# Editing a minibinder against GlnQ

The target is the glutamine transport ATP-binding protein GlnQ from Parachlamydiaceae.

Target sequence: MISGKNIVWKYKHKKGSTLILDDVSFELKPGRITTFMGHSGAGKTTLLKCIANLHSAYEGLITCNGKDVKTLSSIERATSIGFVLQQFHLFPHLTVLQNCTYAPIHAMGMCPAEAERKAIEILTSLGMHAHIHAYPSQLSGGQQQRVAIARALVLHPEVLLLDEPTSALDPESKKNLEDLLLDLNARGITIALSSHDMPFIRRIMDCVYFMEKGELVEEWDKHTEELSSKQKIKQFLENI

Starting binder: DKRKKNLEKSLSIAVSYLDETDSVDEDNKKEIKDILKKSVDEMGIKNKDVSKIKKLLEDSQNDALKIAIDHLIRELRK

Here is the predicted structure of the unmutated complex.
Amino acid sequence: MISGKNIVWKYKHKKGSTLILDDVSFELKPGRITTFMGHSGAGKTTLLKCIANLHSAYEGLITCNGKDVKTLSSIERATSIGFVLQQFHLFPHLTVLQNCTYAPIHAMGMCPAEAERKAIEILTSLGMHAHIHAYPSQLSGGQQQRVAIARALVLHPEVLLLDEPTSALDPESKKNLEDLLLDLNARGITIALSSHDMPFIRRIMDCVYFMEKGELVEEWDKHTEELSSKQKIKQFLENI
Amino acid sequence: DKRKKNLEKSLSIAVSYLDETDSVDEDNKKEIKDILKKSVDEMGIKNKDVSKIKKLLEDSQNDALKIAIDHLIRELRK
């Protein structure tokens, strides 16, 4: 289980700093899909980057199964948390297979044969087997996203994080992503994502945090609460 | 050519992570970027520059950044 307590993060610039996360506490419930929603600039992306340890200069504590994520080794993080950035950052001169195996082999010392077996397994389960030797430039945006998801899942992390996963997708690709995320969740993967795509959120929402000005100001759990009691979440979903 | 084009793309990814990270101070970010850009222009990297970059990154816990820079360094050494 991943949780955060009293998270504070400031963007540093030449003339000082800007408070972006202001005392954020949250929980990613195991086996659930948690959506961080809110207006642009609310802090959603920043929070995901703190969870993924791409930002580590925050105050407060983020734990994975009771252990501070800042104390995890690279292999421990990779088996706990997978993160898909809005900008996928696939290495363009590496094949699909090589993009998925690079970190396991070269950052974590895994045997190349084992890394390839794991990568092929996950790529096959995501419908990408026919493309394992292709380069990113030969793929559609949706296919590149599946490679980024496969790369994040290659070491079977407990949690998959996605930052604005529908932002560059056409309607058909959005539907395919929805189906993929629901299937991964049904297999037991915990998912957390940021989004302001209301039709997408409505189809996948399960646990929700509403962010405003760097704070979590409202939360909703599909299994324990009626949405009608959640004014900000309801209004945000209906006004757009 | 093809190798330099690939190095420039890998540099772009590494710079993107460097510009965004909070785990390396701004002076060290500039120093790393200057070394990497020069190395891509020269299509090679000196061992002392590799050691310098690793030293400047040693306290960072940003795995994605370290992976992107490690990849670029490995390509520069080929």
């Amino acid at each position: 289980m991943i949780s955060g307590k009293n998270i504070v993060w400031k963007y540093k610039h030449k003339k000082g700093s800007t408070l972006i996360l202001d005392d954020v506490s949250f929980e990613l419930k195991p086996g659930r899909i948690t959506t961080f929603m809110g207006h642009s600039g609310a802090g959603k992306t920043t929070l995901l980057k703190c969870i993924a340890n791409l930002h580590s200069a925050y105050e407060g504590l983020i734990t994975c199964n009771g252990k501070d994520v800042k104390t995890l080794s690279s292999i421990e993080r990779a088996t706990s948390i997978g993160f898909v950035l809005q900008q996928f950052h696939l290495f363009p001169h590496l094949t699909v297979l090589q993009n998925c195996t690079y970190a396991p082999i070269h950052a974590m010392g895994m045997c190349p044969a084992e890394a390839e077996r794991k990568a092929i397994e996950i790529l096959t389960s995501l419908g990408m087997h026919a493309h394992i030797h292709a380069y990113p430039s030969q793929l559609s945006g949706g296919q590149q996203q599946r490679v980024a998801i496969a790369r994040a899942l290659v070491l079977h992390p407990e949690v998959l994080l996605l930052d604005e996963p529908t932002s560059a997708l056409d309607p058909e690709s959005k539907k395919n992503l929805e189906d993929l995320l629901l299937d991964l969740n049904a297999r037991g993967i915990t998912i957390a994502l940021s989004s302001h795509d209301m039709p997408f959120i409505r189809r996948i929402m399960d646990c929700v945090y509403f962010m405003e000005k760097g704070e979590l100001v409202e939360e909703w759990d599909k299994h324990t609460e009626e949405l009608s009691s959640k004014q900000k979440i309801k209004q945000f979903l209906e006004n757009i | 050519d093809k190798r330099k084009k690939n190095l420039e793309k890998s540099l772009s990814i590494a710079v993107s992570y460097l510009d965004e990270t909070d785990s390396v101070d701004e002076d060290n970010k500039k120093e790393i970027k200057d070394i990497l850009k020069k190395s891509v222009d020269e299509m090679g990297i000196k061992n002392k520059d590799v050691s310098k970059i690793k030293k400047l990154l040693e306290d960072s816990q940003n795995d994605a950044l370290k992976i992107a820079i490690d990849h670029l360094i490995r390509e520069l050494r080929k």

Nothing here is measured in a lab: all structures and outcomes are computed predictions.

## Candidate 1

Scoring D22->N + D70->W + H71->D suggests much poorer binding than the starting design, our initial baseline. The model cannot place this candidate reliably, so we have only the old contacts to reason from. Binder loop residue D22 hydrogen-bonds to target W9 and the backbone of target S56 and A57. In helix 4, D70 hydrogen-bonds to target Y102, and H71 sits against target F91, H93, L94 and Y102. Aspartate plausibly suits that largely aromatic patch badly.

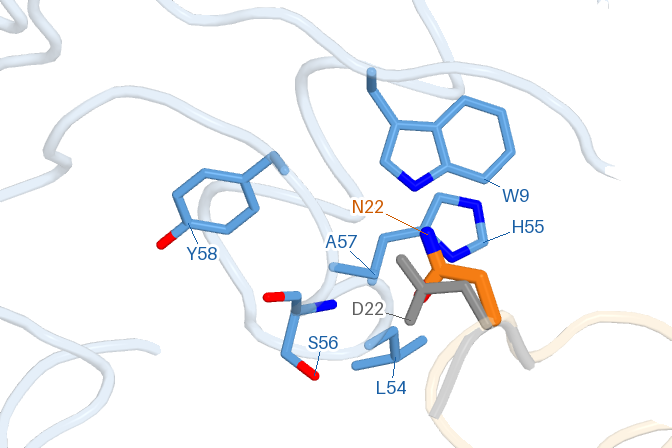
D22->N laid onto the baseline's pose near target W9, H55, S56 and A57, with the old side chain gray, the new one orange and target residues blue. Each close-up shows one of several predicted models, with close polar atoms joined by dashes; only those that persist from model to model count as bonds in the text.

## Candidate 2

E20->F + D22->S + E75->R renders the binder far less potent in the prediction, with no dependable pose. Phenylalanine cannot keep the salt bridge from E20, in binder helix 1, to target K49. Serine may be too short for D22's hydrogen bonds, while arginine reverses the charge beside target H93.

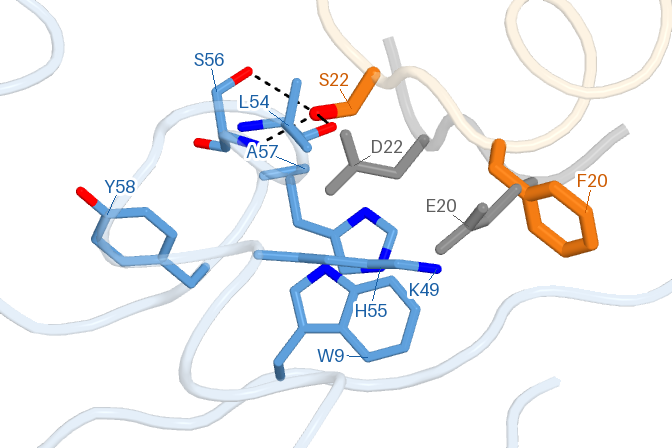
D22->S and E20->F with target W9, K49, H55, S56 and A57.

## Candidate 3

N6->T + K9->R + D70->E makes predicted binding weaker. The two helix 1 positions keep their partners, T6 against target H93 and R9 against target P92. E70, however, only grazes target Y102, where aspartate makes a hydrogen bond. Binder I67 also loses target A103, and binder H71 loses its backbone hydrogen bond to Y102. The longer acid may be unsettling helix 4.

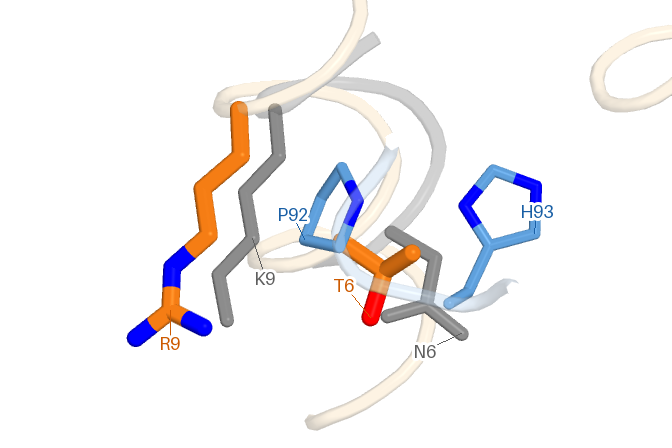
N6->T and K9->R beside target P92 and H93.

## Candidate 4

The short version for Y17->S + D22->H + I67->W: likely much worse binding. The docking is too uncertain to read. In the baseline, helix 1's Y17 lies against target L85 and H89, a surface serine could hardly cover. Helix 4's I67 fits among target F91, Y102, A103 and A107, where tryptophan may be too bulky, and histidine removes the loop's acid at 22.

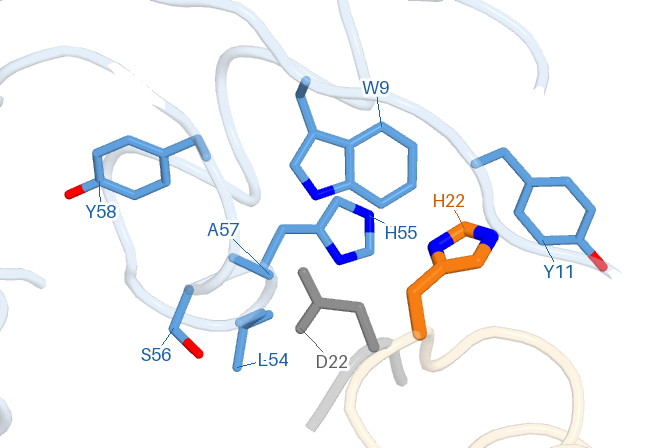
D22->H near target W9, Y11, H55, S56 and A57.

## Candidate 5

Introduced into the baseline, E20->Q + A68->L + E75->N produces a large predicted loss in binding. No trustworthy complex emerges. Glutamine keeps roughly glutamate's shape but lacks the charge that pairs with target K49. Binder A68 already touches target F91, so leucine could crowd it, and the shorter N75 might not reach target H93.

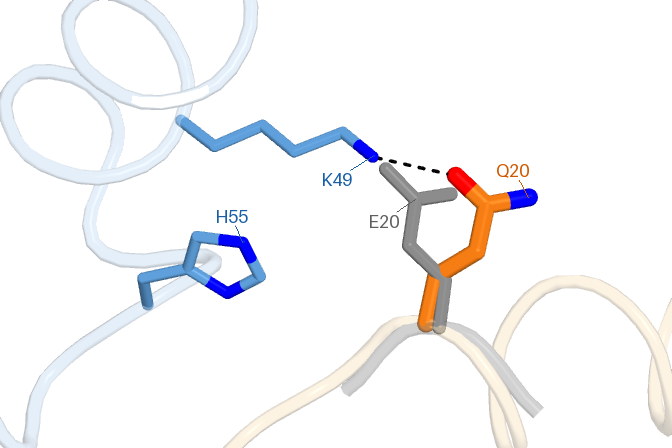
E20->Q beside target K49 and H55.

## Candidate 6

Scoring Q61->D + H71->S + R74->E suggests far poorer binding, and the binder's placement is unresolved. In the baseline, loop residue Q61 hydrogen-bonds to the backbone of target K70; aspartate has no side-chain donor to do that. Serine puts a small polar group by target F91 and Y102. Glutamate replaces helix 4's R74, which rests along target Y102 and H106 and hydrogen-bonds to the latter.

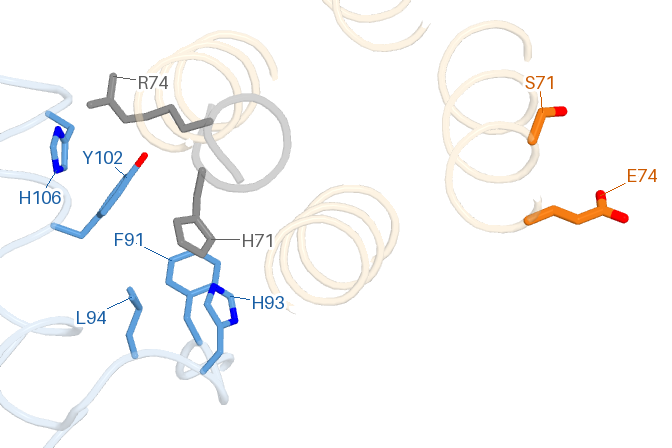
H71->S and R74->E laid onto the baseline's pose, with target F91, H93, Y102 and H106.

## Candidate 7

N6->Q + D22->E + E75->M is predicted to render the binder much less potent. There is no credible pose to inspect. Binder positions 6 and 75 both border target H93 in the baseline, and either edit could disturb that contact. E22 keeps the negative charge, but its extra methylene may misalign the hydrogen bonds to target W9, S56 and A57.

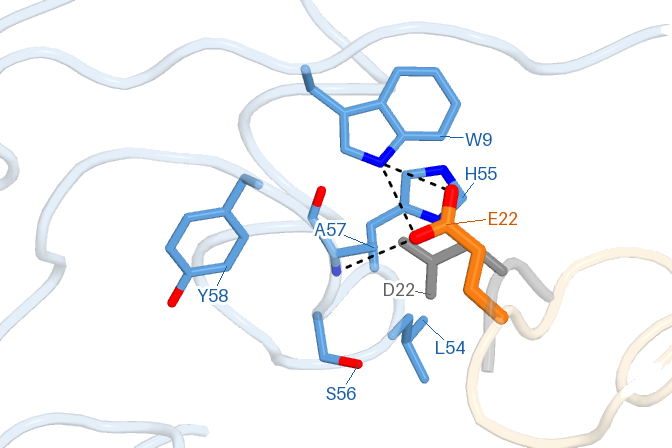
D22->E near target W9, H55, S56 and A57.

## Candidate 8

D63->S + D70->F + R74->K makes computed binding far weaker, without a settled binding mode. All three edits alter polar contacts of helix 4. Serine cannot form D63's salt bridge with target R77, and phenylalanine cannot make D70's hydrogen bond to target Y102. Lysine stays positive but lacks the flat guanidinium group that may help R74 fit against target Y102 and H106.

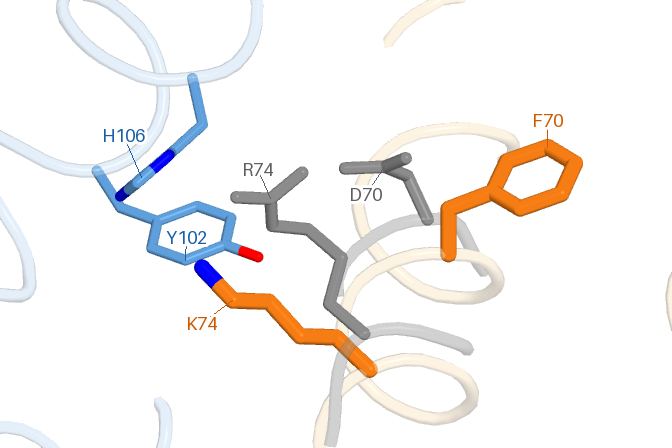
R74->K and D70->F with target Y102 and H106.

## Candidate 9

The short version for T21->M + I67->Q + E75->R: likely much worse binding. Here the contacts can be read. Binder loop residue M21 only brushes target L54, as threonine does. R75 gains a hydrogen bond to target H93, and binder E20 gains one from its backbone to target H55. But Q67 merely skims target F91, Y102 and A103 and loses A107. Putting a polar amide in this hydrophobic pocket is the likeliest cost.

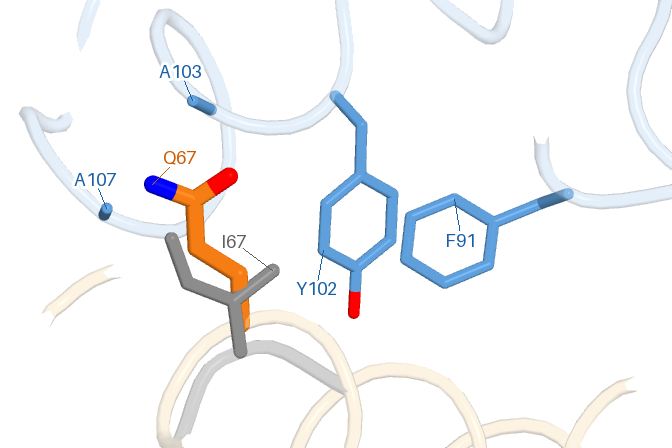
I67->Q among target F91, Y102, A103 and A107.

## Candidate 10

Introduced into the baseline, S10->E + Q61->D + I67->V produces a steep predicted drop in binding. The model finds no convincing arrangement. Valine is one carbon smaller than isoleucine and may underfill the pocket by target F91 and Y102. Still, the new acids could matter as much: E10 in helix 1 near target H93, and D61 near target K70.

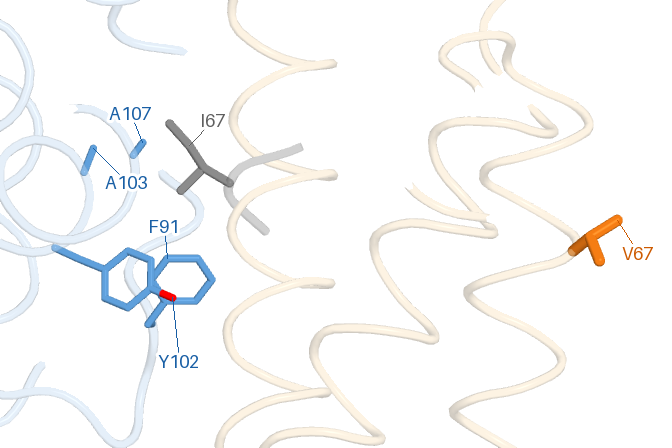
I67->V laid onto the baseline's pose, with target F91, Y102, A103 and A107.

## Candidate 11

Scoring D22->H + D63->N + R74->Q suggests much poorer binding, again with an unreliable pose. Three charged binder residues go at once: D22 by target W9, D63 paired with target R77, and R74 by target H106. The replacements can all hydrogen-bond, so polarity alone seems insufficient, though we cannot tell which loss matters most.

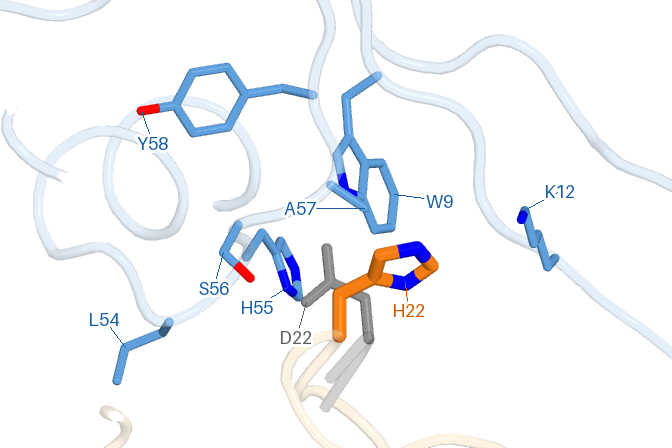
D22->H with target W9, K12, H55, S56 and A57.

## Candidate 12

Q61->F + D63->L + R74->Q renders the binder far less potent, according to the model. F61 leaves target K70 to lie against R77, with backbone hydrogen bonds to target S74 and R77. L63 touches target S74 and A107 but forfeits the salt bridge, while Q74 loses target H106 and hardly reaches Y102.

Elsewhere, binder N62 loses target L54, D22 swaps its hydrogen bond to target W9 for one to S56, and E20's backbone picks up target H55. The new contacts apparently do not repay the lost ones.

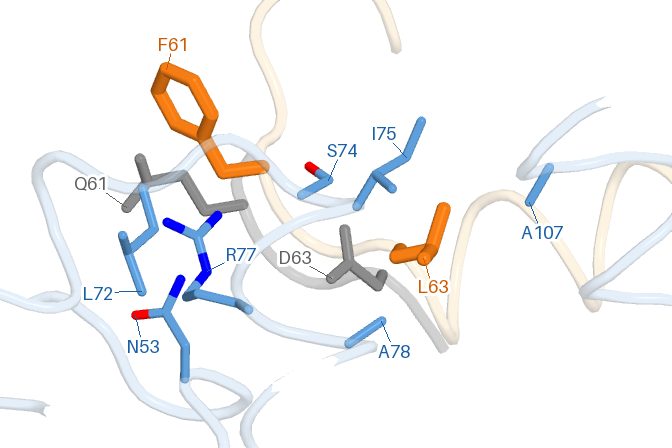
Q61->F and D63->L near target N53, S74, R77 and A107.

## Candidate 13

E20->D + Q61->L + H71->A makes predicted binding stronger, and this becomes the baseline. D20 keeps the salt bridge to target K49, sits snugly against it, and adds side-chain and backbone hydrogen bonds to target H55. L61 trades a hydrogen bond for packing against target S56 and K70. A71 gives up target H93 and L94 but retains F91 and Y102, including the backbone hydrogen bond.

Binder Y17 also gains target L54, and D70 adds a backbone hydrogen bond to Y102, though D63 packs less against target S74. Smaller residues at 20 and 71 may let the binder seat better, but no edit can be credited alone.

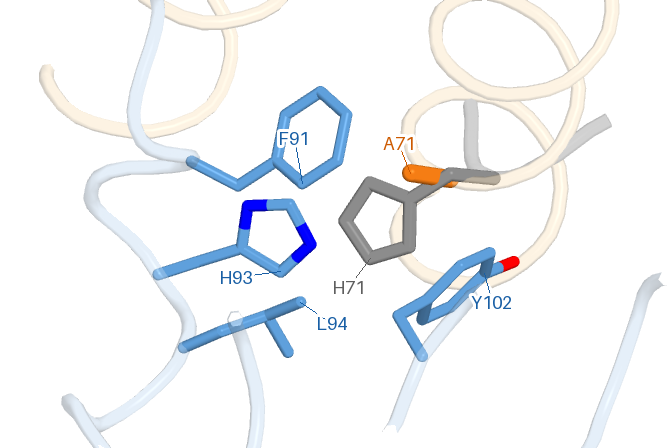
H71->A with target F91, H93, L94 and Y102.

## Candidate 14

The short version for N62->F + I67->T + A68->I: likely worse binding than the new baseline. Binder loop residue F62 still touches target L54 but loses the hydrogen bond to its backbone. T67 keeps target F91 and Y102 while losing A103 and A107, and I68 finds no partner beyond F91.

Other contacts shift too. Binder I13 loses target F91, L54 contacts binder D20 and T21 instead of Y17, and L61 moves from target S56 to N53. A less well filled pocket at 67 is one plausible cause.

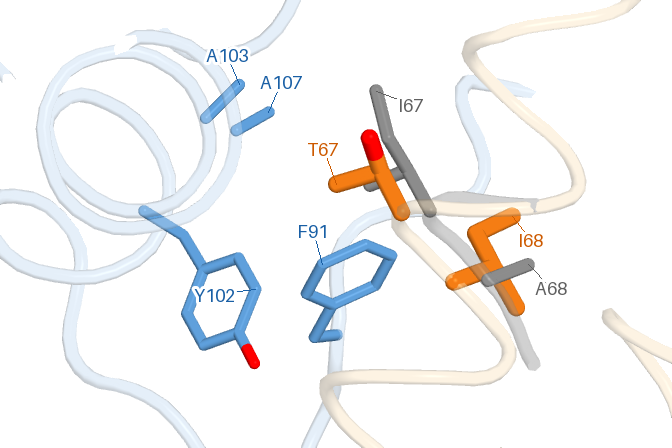
I67->T and A68->I with target F91, Y102, A103 and A107.

## Candidate 15

Introduced into the baseline, K9->Q + S10->T + S23->D produces a predicted gain in binding, and all three edits are kept. Q9 stays against target P92. T10 preserves the hydrogen bond that S10 makes to target H93 in this baseline and adds packing against F91 and H93, presumably through its extra methyl group. In the binder loop, D23 hydrogen-bonds to target S56, which serine scarcely reaches. Binder D20 also settles against target H55. How the gain divides among the edits is unknown.

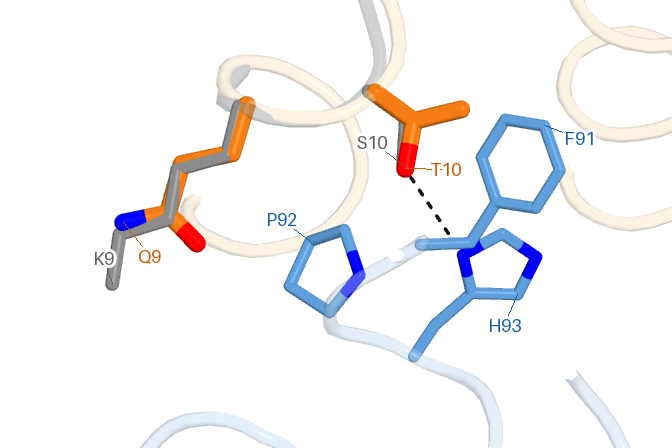
S10->T and K9->Q beside target F91, P92 and H93.

## What this target wants

The best design is candidate 15, carrying K9->Q + S10->T + E20->D + S23->D + Q61->L + H71->A. Its modelled interface is confident, and it is predicted to bind far better than the start.

Final binder: DKRKKNLEQTLSIAVSYLDDTDDVDEDNKKEIKDILKKSVDEMGIKNKDVSKIKKLLEDSLNDALKIAIDALIRELRK

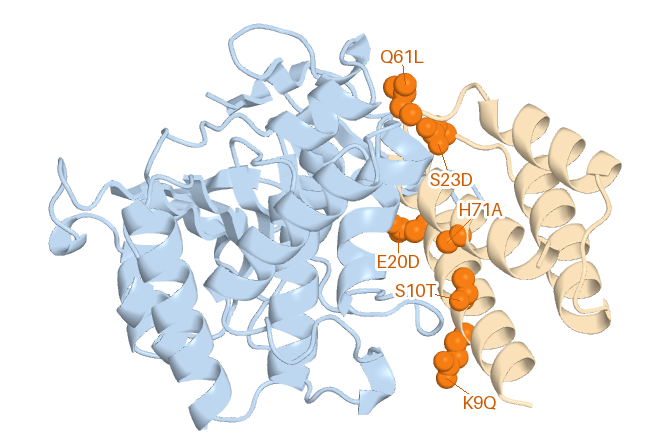
The final complex, with the target pale blue, the binder pale orange and side chains that differ from the start as orange spheres.

Every candidate combines edits, so these positional preferences are inferences. Around target F91 and Y102, the predictions favor closely fitted nonpolar side chains on the binder: isoleucine at 67 and alanine at 68 and 71. From helix 1, T10, I13 and Y17 cover the target's H89 to H93 loop and nearby leucines, while L61 rests against target S56 and K70.

Around that core, they favor short acids: binder D20 for target K49 and H55, D22 and D23 for the region around target W9 and S56, D63 for target R77, and D70 for target Y102. Binder N62 hydrogen-bonds to the backbone of target L54, and R74 reaches target Y102 and H106.

The predictions argue against removing or lengthening those acids, replacing R74, enlarging A68, or making position 67 bigger, smaller or polar. Even conservative swaps such as D22->E and I67->V appear only in candidates expected to bind worse.